This target is a DUF6318 domain-containing protein from *Neomicrococcus aestuarii*; the sequence here may be one domain of it. DUF marks a domain of unknown function. The binder is a minibinder with three helices and a short C-terminal tail.

Target sequence: MAKPQEATPTSPAKNIPEPVMPAAAKKNTAEGLEAFTRYWFEVHNYAQKTGDTKQMMALCVEESAFCDHRKESVDQFTERNAWMIDGDTIISTYFSDQSETPAGYKVSIVEIDQEGRKVYNSDGPIVEANLKSTSGAFESYSIWRDGGWRFLAIDPIDGVEYEQR

Starting binder sequence: PPNGLTQEQINQFRQYTKELLLPDIDIELEDVIRKTSEKFGVDEEVLREVVEDAYYKVRERIIKFHNETWGVFPR

Here is the predicted structure of the unmutated complex.
């Protein structure tokens, strides 16, 4: 059995296990929405490490331009045989009052710590693709469709305080 | 405020415009105007200028965010 290996400056990540959807994420409940939201970002992190975008995209609504752009971003690494060290998206705080958009999307508030990343290929560092760590607050949009949660997008909250309900 | 609209109404139109654009980035301006008029009970001619401004600004911001979120690969 091959063991998981994190990326290094000289090799991409190998044998990274695909995240498993928690049972709670399969329920149309407030708890389920939170579990699904966290799961989607775990799968997004997995896609960035491995280049495998299939599950990330399967969890998105077909109309999601945000998800399409995330897939394009990951595919650009694959096309260049490039990889990153770090770069995980981490939800530090989650809140939802179960508010809903006109199209039926549930809205959550997430605070995200976005890890910086360092990028490499077989020729060495690609420093212009590196990013520094950032933190911010976002709305997260998901919908219960055909018996399961589907992800739409996040959108930044610029200069807006949120309040618990 | 344009056409006698309050700042609160303008903020509501902007938020609703965003909520229409996020799942359908190619929604046409006239559809957004019509849907906003129906949603808030305000005549299309009264809200047209505000919604048009919101539509183009919000759409540009969403596209920019999508293209720039967590980096683009180098040129």

The site combines helix and strand surfaces with a few loops. Its greasy part includes the target's Phe66, Phe138, Ile154 and Pro156. Around these lie basic residues (Arg70, Arg80, Arg117) and acidic ones (Glu139, Asp155), with Thr101, Pro102 and Tyr105 in a loop to one side. The binder meets the site with helix 1, helix 3 and the tail.

Structures and outcomes alike come from a prediction model's view of the interface; nothing here is a laboratory result. Each candidate is compared with the running best, which at first is the starting binder.

### Candidate 1: Lys39His

The change falls on helix 2 of the binder, where Lys39 has no lasting contact with the target.

The calculation neither favors nor disfavors it, and the running best stays. His39 finds no steady partner either. The likely reason is simply distance: a side chain that doesn't meet the target has little to gain or lose there.

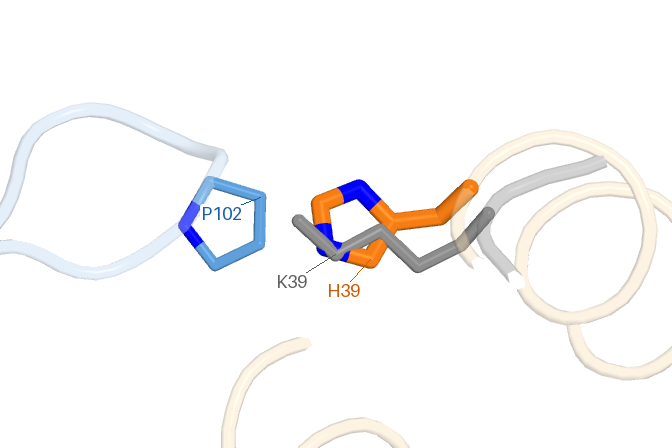
Lys39His in close-up, with the old side chain gray, the new one orange and the target's Pro102 blue. Dashes in these pictures mark polar contacts in a single prediction; the description keeps to bonds found in a majority of the models.

### Candidate 2: Gly71Val

Gly71 sits in the binder's tail, only lightly touching the target's Ser73, Arg117 and Leu131.

The change is disfavored by the calculation, so the running best stays. Val71 gains a backbone hydrogen bond to Arg117, but neighboring Thr69 loses its own to Arg70, and Trp70 loses contact with Phe41. Perhaps the bulkier side chain disturbs how this part of the tail settles.

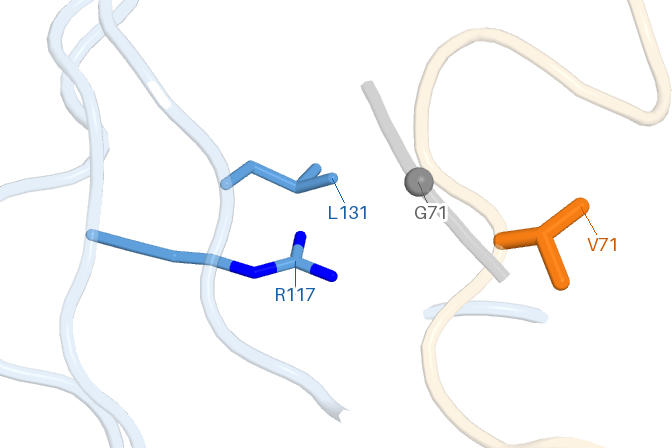
Gly71Val in the binder's tail, near the target's Arg117 and Leu131.

### Candidate 3: Phe65Trp

Phe65, on helix 3, rests against the target's Phe66, Phe138, Ile154 and Pro156, a largely nonpolar pocket.

The modelled interaction gets much weaker, and the running best is kept. Trp65 still reaches all of those residues, but the binder's pose shifts, and hydrogen bonds from Asn67 and the backbone of Thr69 disappear. Trp is larger than Phe, so crowding is a plausible cause.

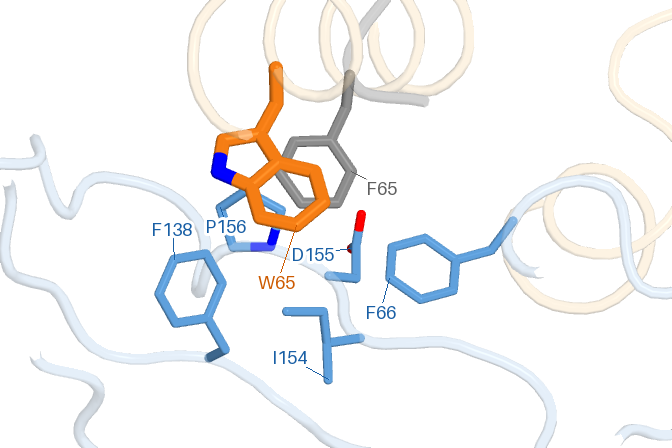
Phe65Trp beside the target's Phe66, Phe138, Ile154, Asp155 and Pro156.

### Candidate 4: Arg61Leu

Arg61, also on helix 3, forms a salt bridge with the target's Asp155.

The calculation disfavors this change strongly; the running best stays. The model finds no placement of the binder it can trust, so there are no new contacts to interpret. Leu cannot pair with an acidic partner, and the lost charge pairing probably matters.

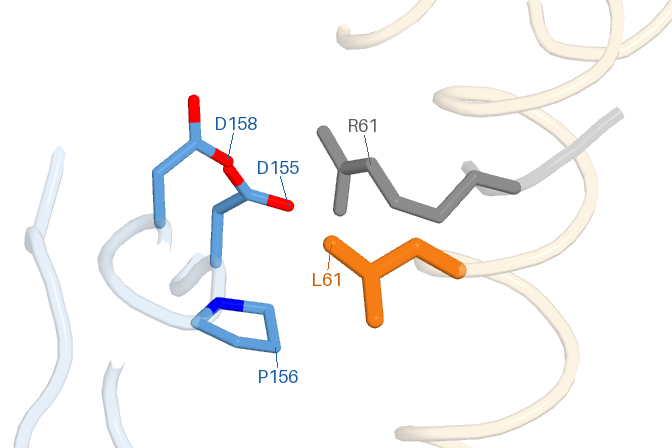
Arg61Leu near the target's Asp155, Pro156 and Asp158.

### Candidate 5: Val72Asp

Val72 is a tail residue with only slight contact with the target's Gln76 and Arg117.

The modelled interaction gets weaker, and the running best is unchanged. This happens even though Asp72 hydrogen-bonds to the target's His69 and rests against it. Thr69 loses its backbone hydrogen bond to Arg70. The contacts don't settle the matter; one possibility is that burying a charge costs more than the new bond returns.

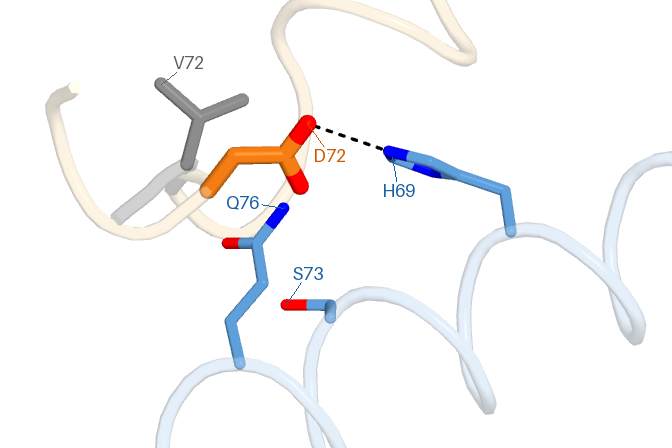
Val72Asp with the target's His69, Ser73 and Gln76.

### Candidate 6: Trp70Ile

Trp70 is the tail's broadest contact. It lies against the target's Phe41, His44, Arg70, Thr89, Gln114 and Ile154, hydrogen-bonds to Gln114, and makes a backbone hydrogen bond to Arg117.

The calculation disfavors the change, and the running best stays. Ile70 leaves all those partners and touches His69 and Glu72 instead. Hydrogen bonds from Asn67 and the backbone of Phe73 also go. Ile is shorter and cannot hydrogen-bond through its side chain, which may be why the tail loses its hold.

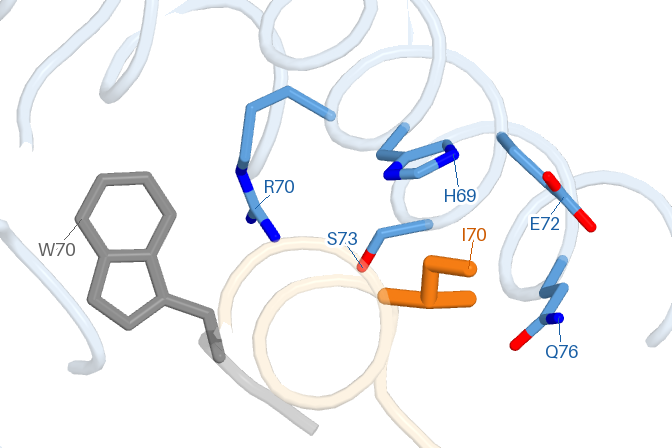
Trp70Ile, with the old binder laid onto the new pose, near the target's His69, Arg70, Glu72, Ser73 and Gln76.

### Candidate 7: His66Tyr

His66 sits on helix 3 against the target's Ala65, Phe66 and His69.

This change is favored by the calculation, and the design carrying Tyr66 becomes the running best. Tyr66 keeps the same neighbors, while Glu19 loses contact with Pro102 and Phe65 with Phe66. Because the list of partners is no longer than before, the gain probably lies in the quality of contact: Tyr offers a larger aromatic surface to Phe66 and His69.

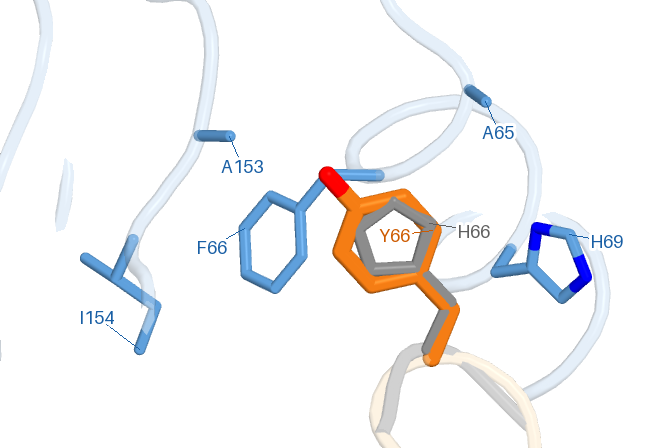
His66Tyr against the target's Ala65, Phe66, His69, Ala153 and Ile154.

### Candidate 8: Arg61Leu

The change from candidate 4 returns, now alongside Tyr66. Arg61 still holds its salt bridge with the target's Asp155.

Again the modelled interaction gets much weaker, and the running best stays. This time the model does place the binder, but Leu61 has no steady contact with the target. Phe65 picks up Tyr162, which doesn't make up the difference. Loss of the charge pairing remains the simplest explanation.

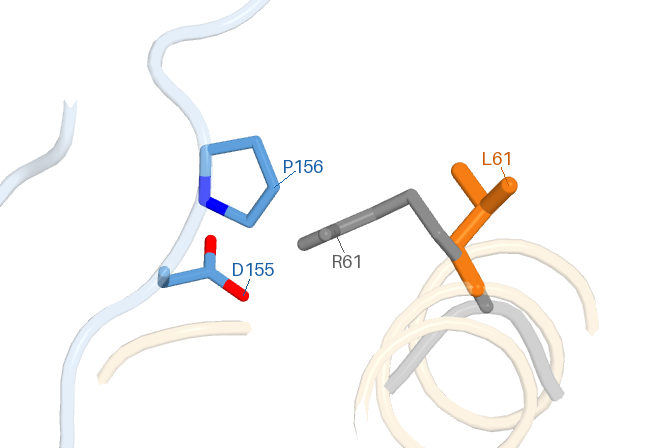
Arg61Leu in the Tyr66 background, near the target's Asp155 and Pro156.

### Candidate 9: Trp70Met

In the running best, the tail's Trp70 has its earlier contacts and also touches the target's Phe66.

The calculation rates this change level with the running best, which is retained. Met70 touches only His44 and Arg70, yet it keeps the backbone hydrogen bond to Arg117. Met is long, flexible and nonpolar, which may let it stand in for Trp where Ile does not, though the shorter contact list alone would suggest a loss.

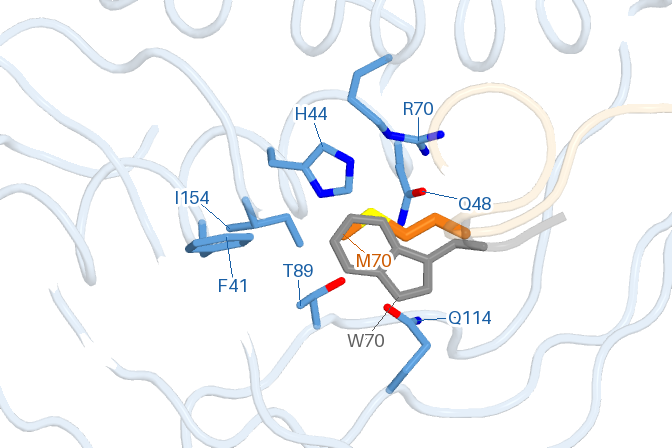
Trp70Met among the target's Phe41, His44, Gln48, Arg70, Thr89, Gln114 and Ile154.

### Candidate 10: Thr69Tyr

Thr69 sits where helix 3 gives way to the tail. Its one listed contact is a backbone hydrogen bond to the target's Arg70.

The modelled interaction gets stronger, and this design, with Tyr66 and Tyr69 together, is the new running best. Tyr69 gives up the backbone bond and lies against Gln114 and Phe138. Trp70 now hydrogen-bonds to Thr89, while Phe73 loses its backbone bond to Gln76 and Arg75 comes near the like-charged Arg80. The benefit likely comes from an aromatic side chain covering surface that Thr leaves open.

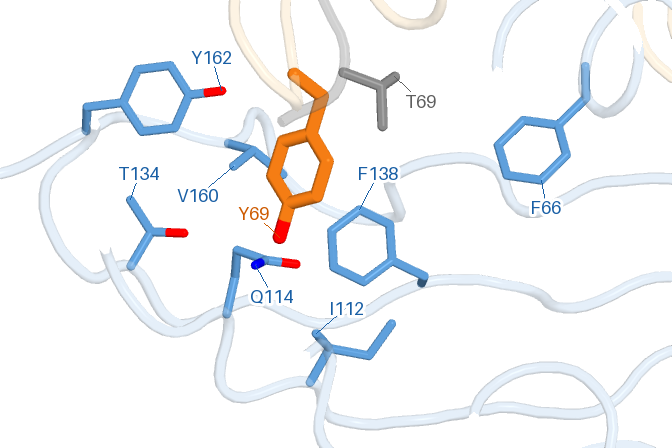
Thr69Tyr near the target's Phe66, Ile112, Gln114, Thr134, Phe138, Val160 and Tyr162.

### Candidate 11: Phe65Leu

Phe65 on helix 3 now rests on the target's Phe138, Ile154 and Pro156.

The change is strongly disfavored by the calculation, and the running best stays. Leu65 keeps Phe138 and Pro156 but loses Ile154. Gln15 and Lys18 gain hydrogen bonds to Tyr141, while Tyr66 loses Ala65. Leu is nonpolar but smaller and not aromatic, so it probably fills the pocket less well.

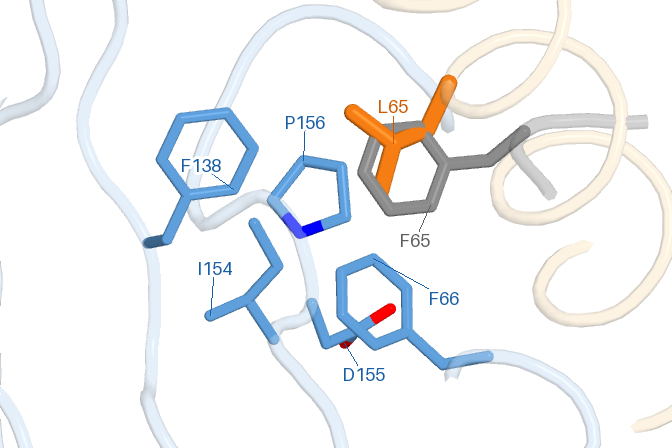
Phe65Leu beside the target's Phe66, Phe138, Ile154, Asp155 and Pro156.

### Candidate 12: Trp70Glu

Trp70 in the tail now touches the target's His44, Phe66 and Arg70, hydrogen-bonds to Thr89 and Gln114, and keeps its backbone bond to Arg117.

The calculation disfavors the change; the running best remains. Glu70 keeps all those hydrogen bonds and adds a salt bridge with Arg70, but loses His44 and Phe66. Tyr69 also leaves Gln114 and Phe138. Perhaps the new charge pairing doesn't repay the lost nonpolar contact.

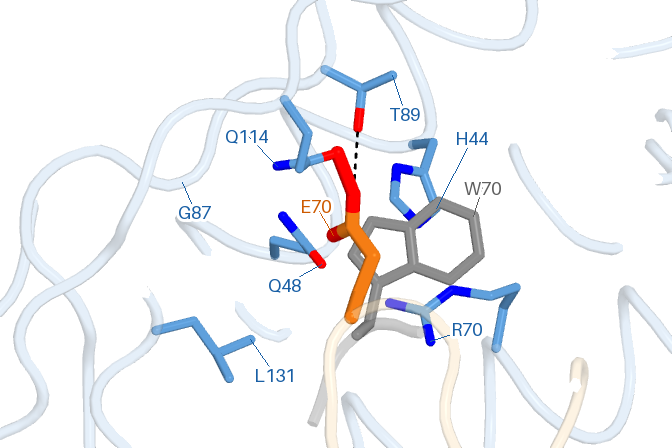
Trp70Glu among the target's His44, Gln48, Arg70, Gly87, Thr89, Gln114 and Leu131.

### Candidate 13: Glu19Asp

Glu19, on helix 1, touches the target's Thr101 and Pro102.

The outcome is level with the running best, which stays. Asp19 hydrogen-bonds to Thr101 and to the backbone of Ala103, and also touches Tyr105. Elsewhere, Asn67 loses its hydrogen bond to His69, and Trp70 its bond to Thr89. Both acids carry the same charge, and the local gains may be offset by these losses.

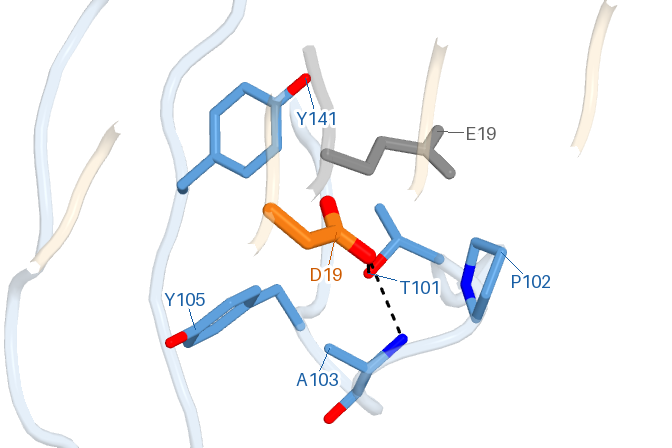
Glu19Asp near the target's Thr101, Pro102, Ala103, Tyr105 and Tyr141.

### Candidate 14: Phe65Tyr

On helix 3, Phe65 still lies against the target's Phe138, Ile154 and Pro156.

The modelled interaction becomes much weaker, and the running best is kept. Tyr65 touches the same residues, but Trp70 loses its hydrogen bonds to Thr89 and Gln114. Tyr differs from Phe by one hydroxyl group, so a polar group placed among nonpolar neighbors is the likely problem.

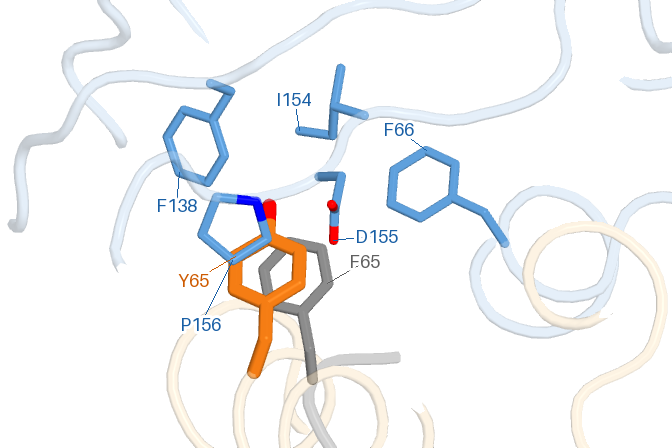
Phe65Tyr beside the target's Phe66, Phe138, Ile154, Asp155 and Pro156.

### Candidate 15: Phe65Val

The same helix 3 position is changed again, with Phe65 contacting the target's Phe138, Ile154 and Pro156.

The calculation disfavors Val, though less severely than Leu or Tyr, and the running best stays. Val65 keeps Phe138 and Pro156 and loses Ile154, just as Leu65 does. The smaller side chain probably leaves space unfilled, but the contacts don't explain why Val fares less badly than Leu.

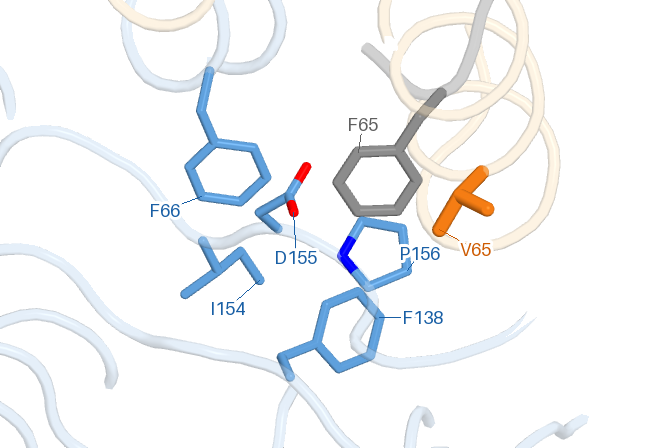
Phe65Val beside the target's Phe66, Phe138, Ile154, Asp155 and Pro156.

### Candidate 16: Arg61Ala

Arg61 on helix 3 holds its salt bridge with the target's Asp155.

The modelled interaction weakens, though not as sharply as with Leu, and the running best is unchanged. Ala61 has no steady contact with the target, and Asn67 loses its hydrogen bond to His69. Like Leu, Ala has no charge to offer Asp155, which likely accounts for much of the loss.

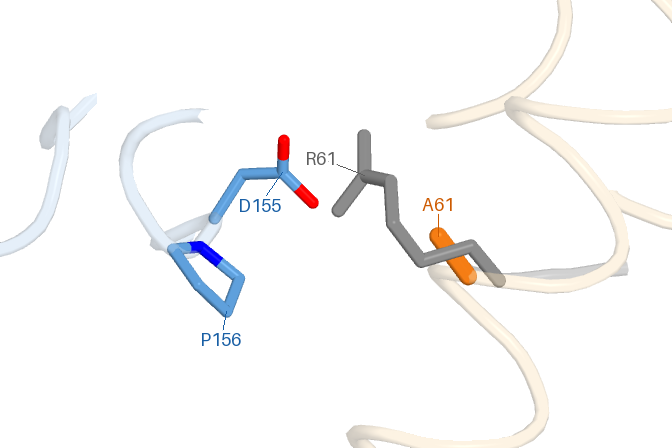
Arg61Ala near the target's Asp155 and Pro156.

### Candidate 17: Ile62Arg

Ile62, next to Arg61 on helix 3, makes only marginal contact with the target's Asp155.

This change is heavily disfavored by the calculation, so the running best stays. Arg62 does form a salt bridge with Asp155, but Glu19 loses Pro102, Pro23 loses Tyr105, and Tyr66 loses Ala65. Asp155 already has Arg61 as a partner, so a second positive charge may add little while the nonpolar Ile is given up.

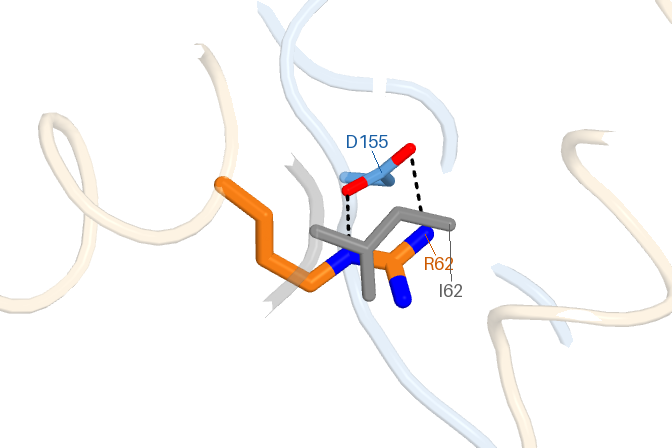
Ile62Arg beside the target's Asp155.

### Candidate 18: Phe65Lys

Phe65 faces the target's Phe138, Ile154 and Pro156 from helix 3.

The calculation disfavors Lys here, and the running best holds. Lys65 touches only Pro156. Glu19 and Tyr16 both lose Pro102, while Gln15 gains it. A charged side chain suits this nonpolar surface poorly, although the contacts don't show why Lys is penalized less than Leu.

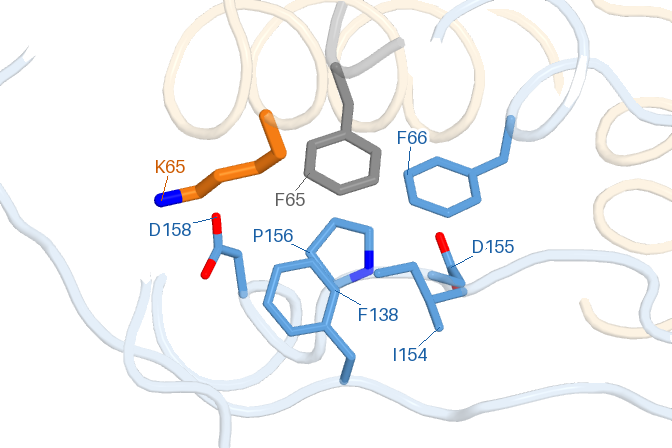
Phe65Lys beside the target's Phe66, Phe138, Ile154, Asp155, Pro156 and Asp158.

### Candidate 19: Trp70Met

Met is tried again in the tail, now alongside Tyr69. Trp70 touches the target's His44, Phe66 and Arg70, hydrogen-bonds to Thr89 and Gln114, and has its backbone bond to Arg117.

The prediction is once more level, and the running best stays. Met70 touches Arg70 and Gln114 and keeps the backbone bond. Tyr69 moves from Gln114 to Phe66. As before, a long nonpolar side chain seems an acceptable substitute.

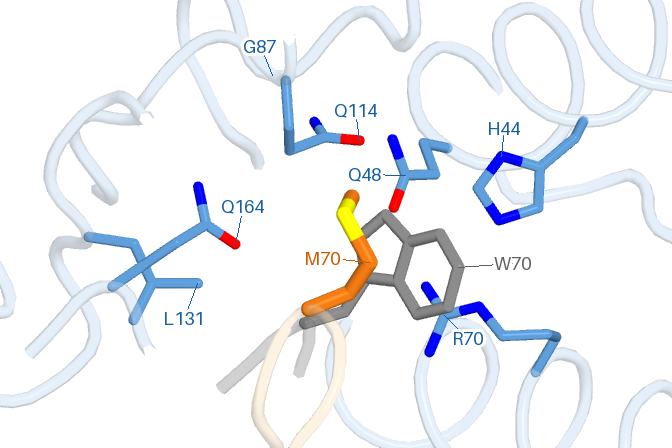
Trp70Met in the Tyr69 background, near the target's His44, Gln48, Arg70, Gly87, Gln114, Leu131 and Gln164.

### The overall best and what this target wants

The overall best is the design from candidate 10: the starting binder with His66Tyr + Thr69Tyr. The calculation favors it over the start, and its predicted interface is confident.

Final binder sequence: PPNGLTQEQINQFRQYTKELLLPDIDIELEDVIRKTSEKFGVDEEVLREVVEDAYYKVRERIIKFYNEYWGVFPR

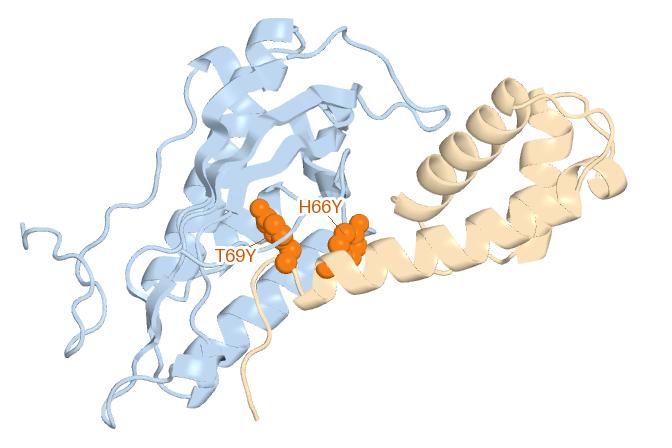
The whole final complex, target pale blue and binder pale orange, with the changed side chains, Tyr66 and Tyr69, as orange spheres.

The predictions favor a binder whose helix 3 carries the center of the interface. Position 65 wants Phe, set against the target's Phe138, Ile154 and Pro156. Every replacement tried is disfavored, whether larger, smaller, polar or charged. Trp and Tyr fail while keeping the contacts, so touching the right residues is not enough.

Position 61 wants a positive charge facing the target's Asp155. Leu and Ala both remove it, and both lose. That need doesn't extend to position 62, where Arg is strongly disfavored despite forming its own salt bridge; the one test there supports keeping Ile.

Aromatic side chains are favored at positions 66 and 69. Tyr66 lies against Ala65, Phe66 and His69 of the target, and Tyr69 against Gln114 and Phe138. Each gained in its own step, though Tyr69 was tested only with Tyr66 present.

Position 70 accepts Trp or Met, but not Ile or Glu. A long, uncharged side chain is the safer choice, even though Glu can pair with the target's Arg70. At the neighboring positions, the predictions favor keeping Gly71 and Val72, on the evidence of one change each.

Position 19 tolerates either acid, and position 39 appears to matter little. Lys18, Leu22, Phe73 and Pro74 also contact the target in the final model, but no change tests them, so their importance remains open.

The main things to avoid are altering Phe65, removing the charge at position 61, and trading nonpolar contact for a new polar bond. Val72Asp, Ile62Arg and Trp70Glu each gain such a bond, and each is still predicted to be worse.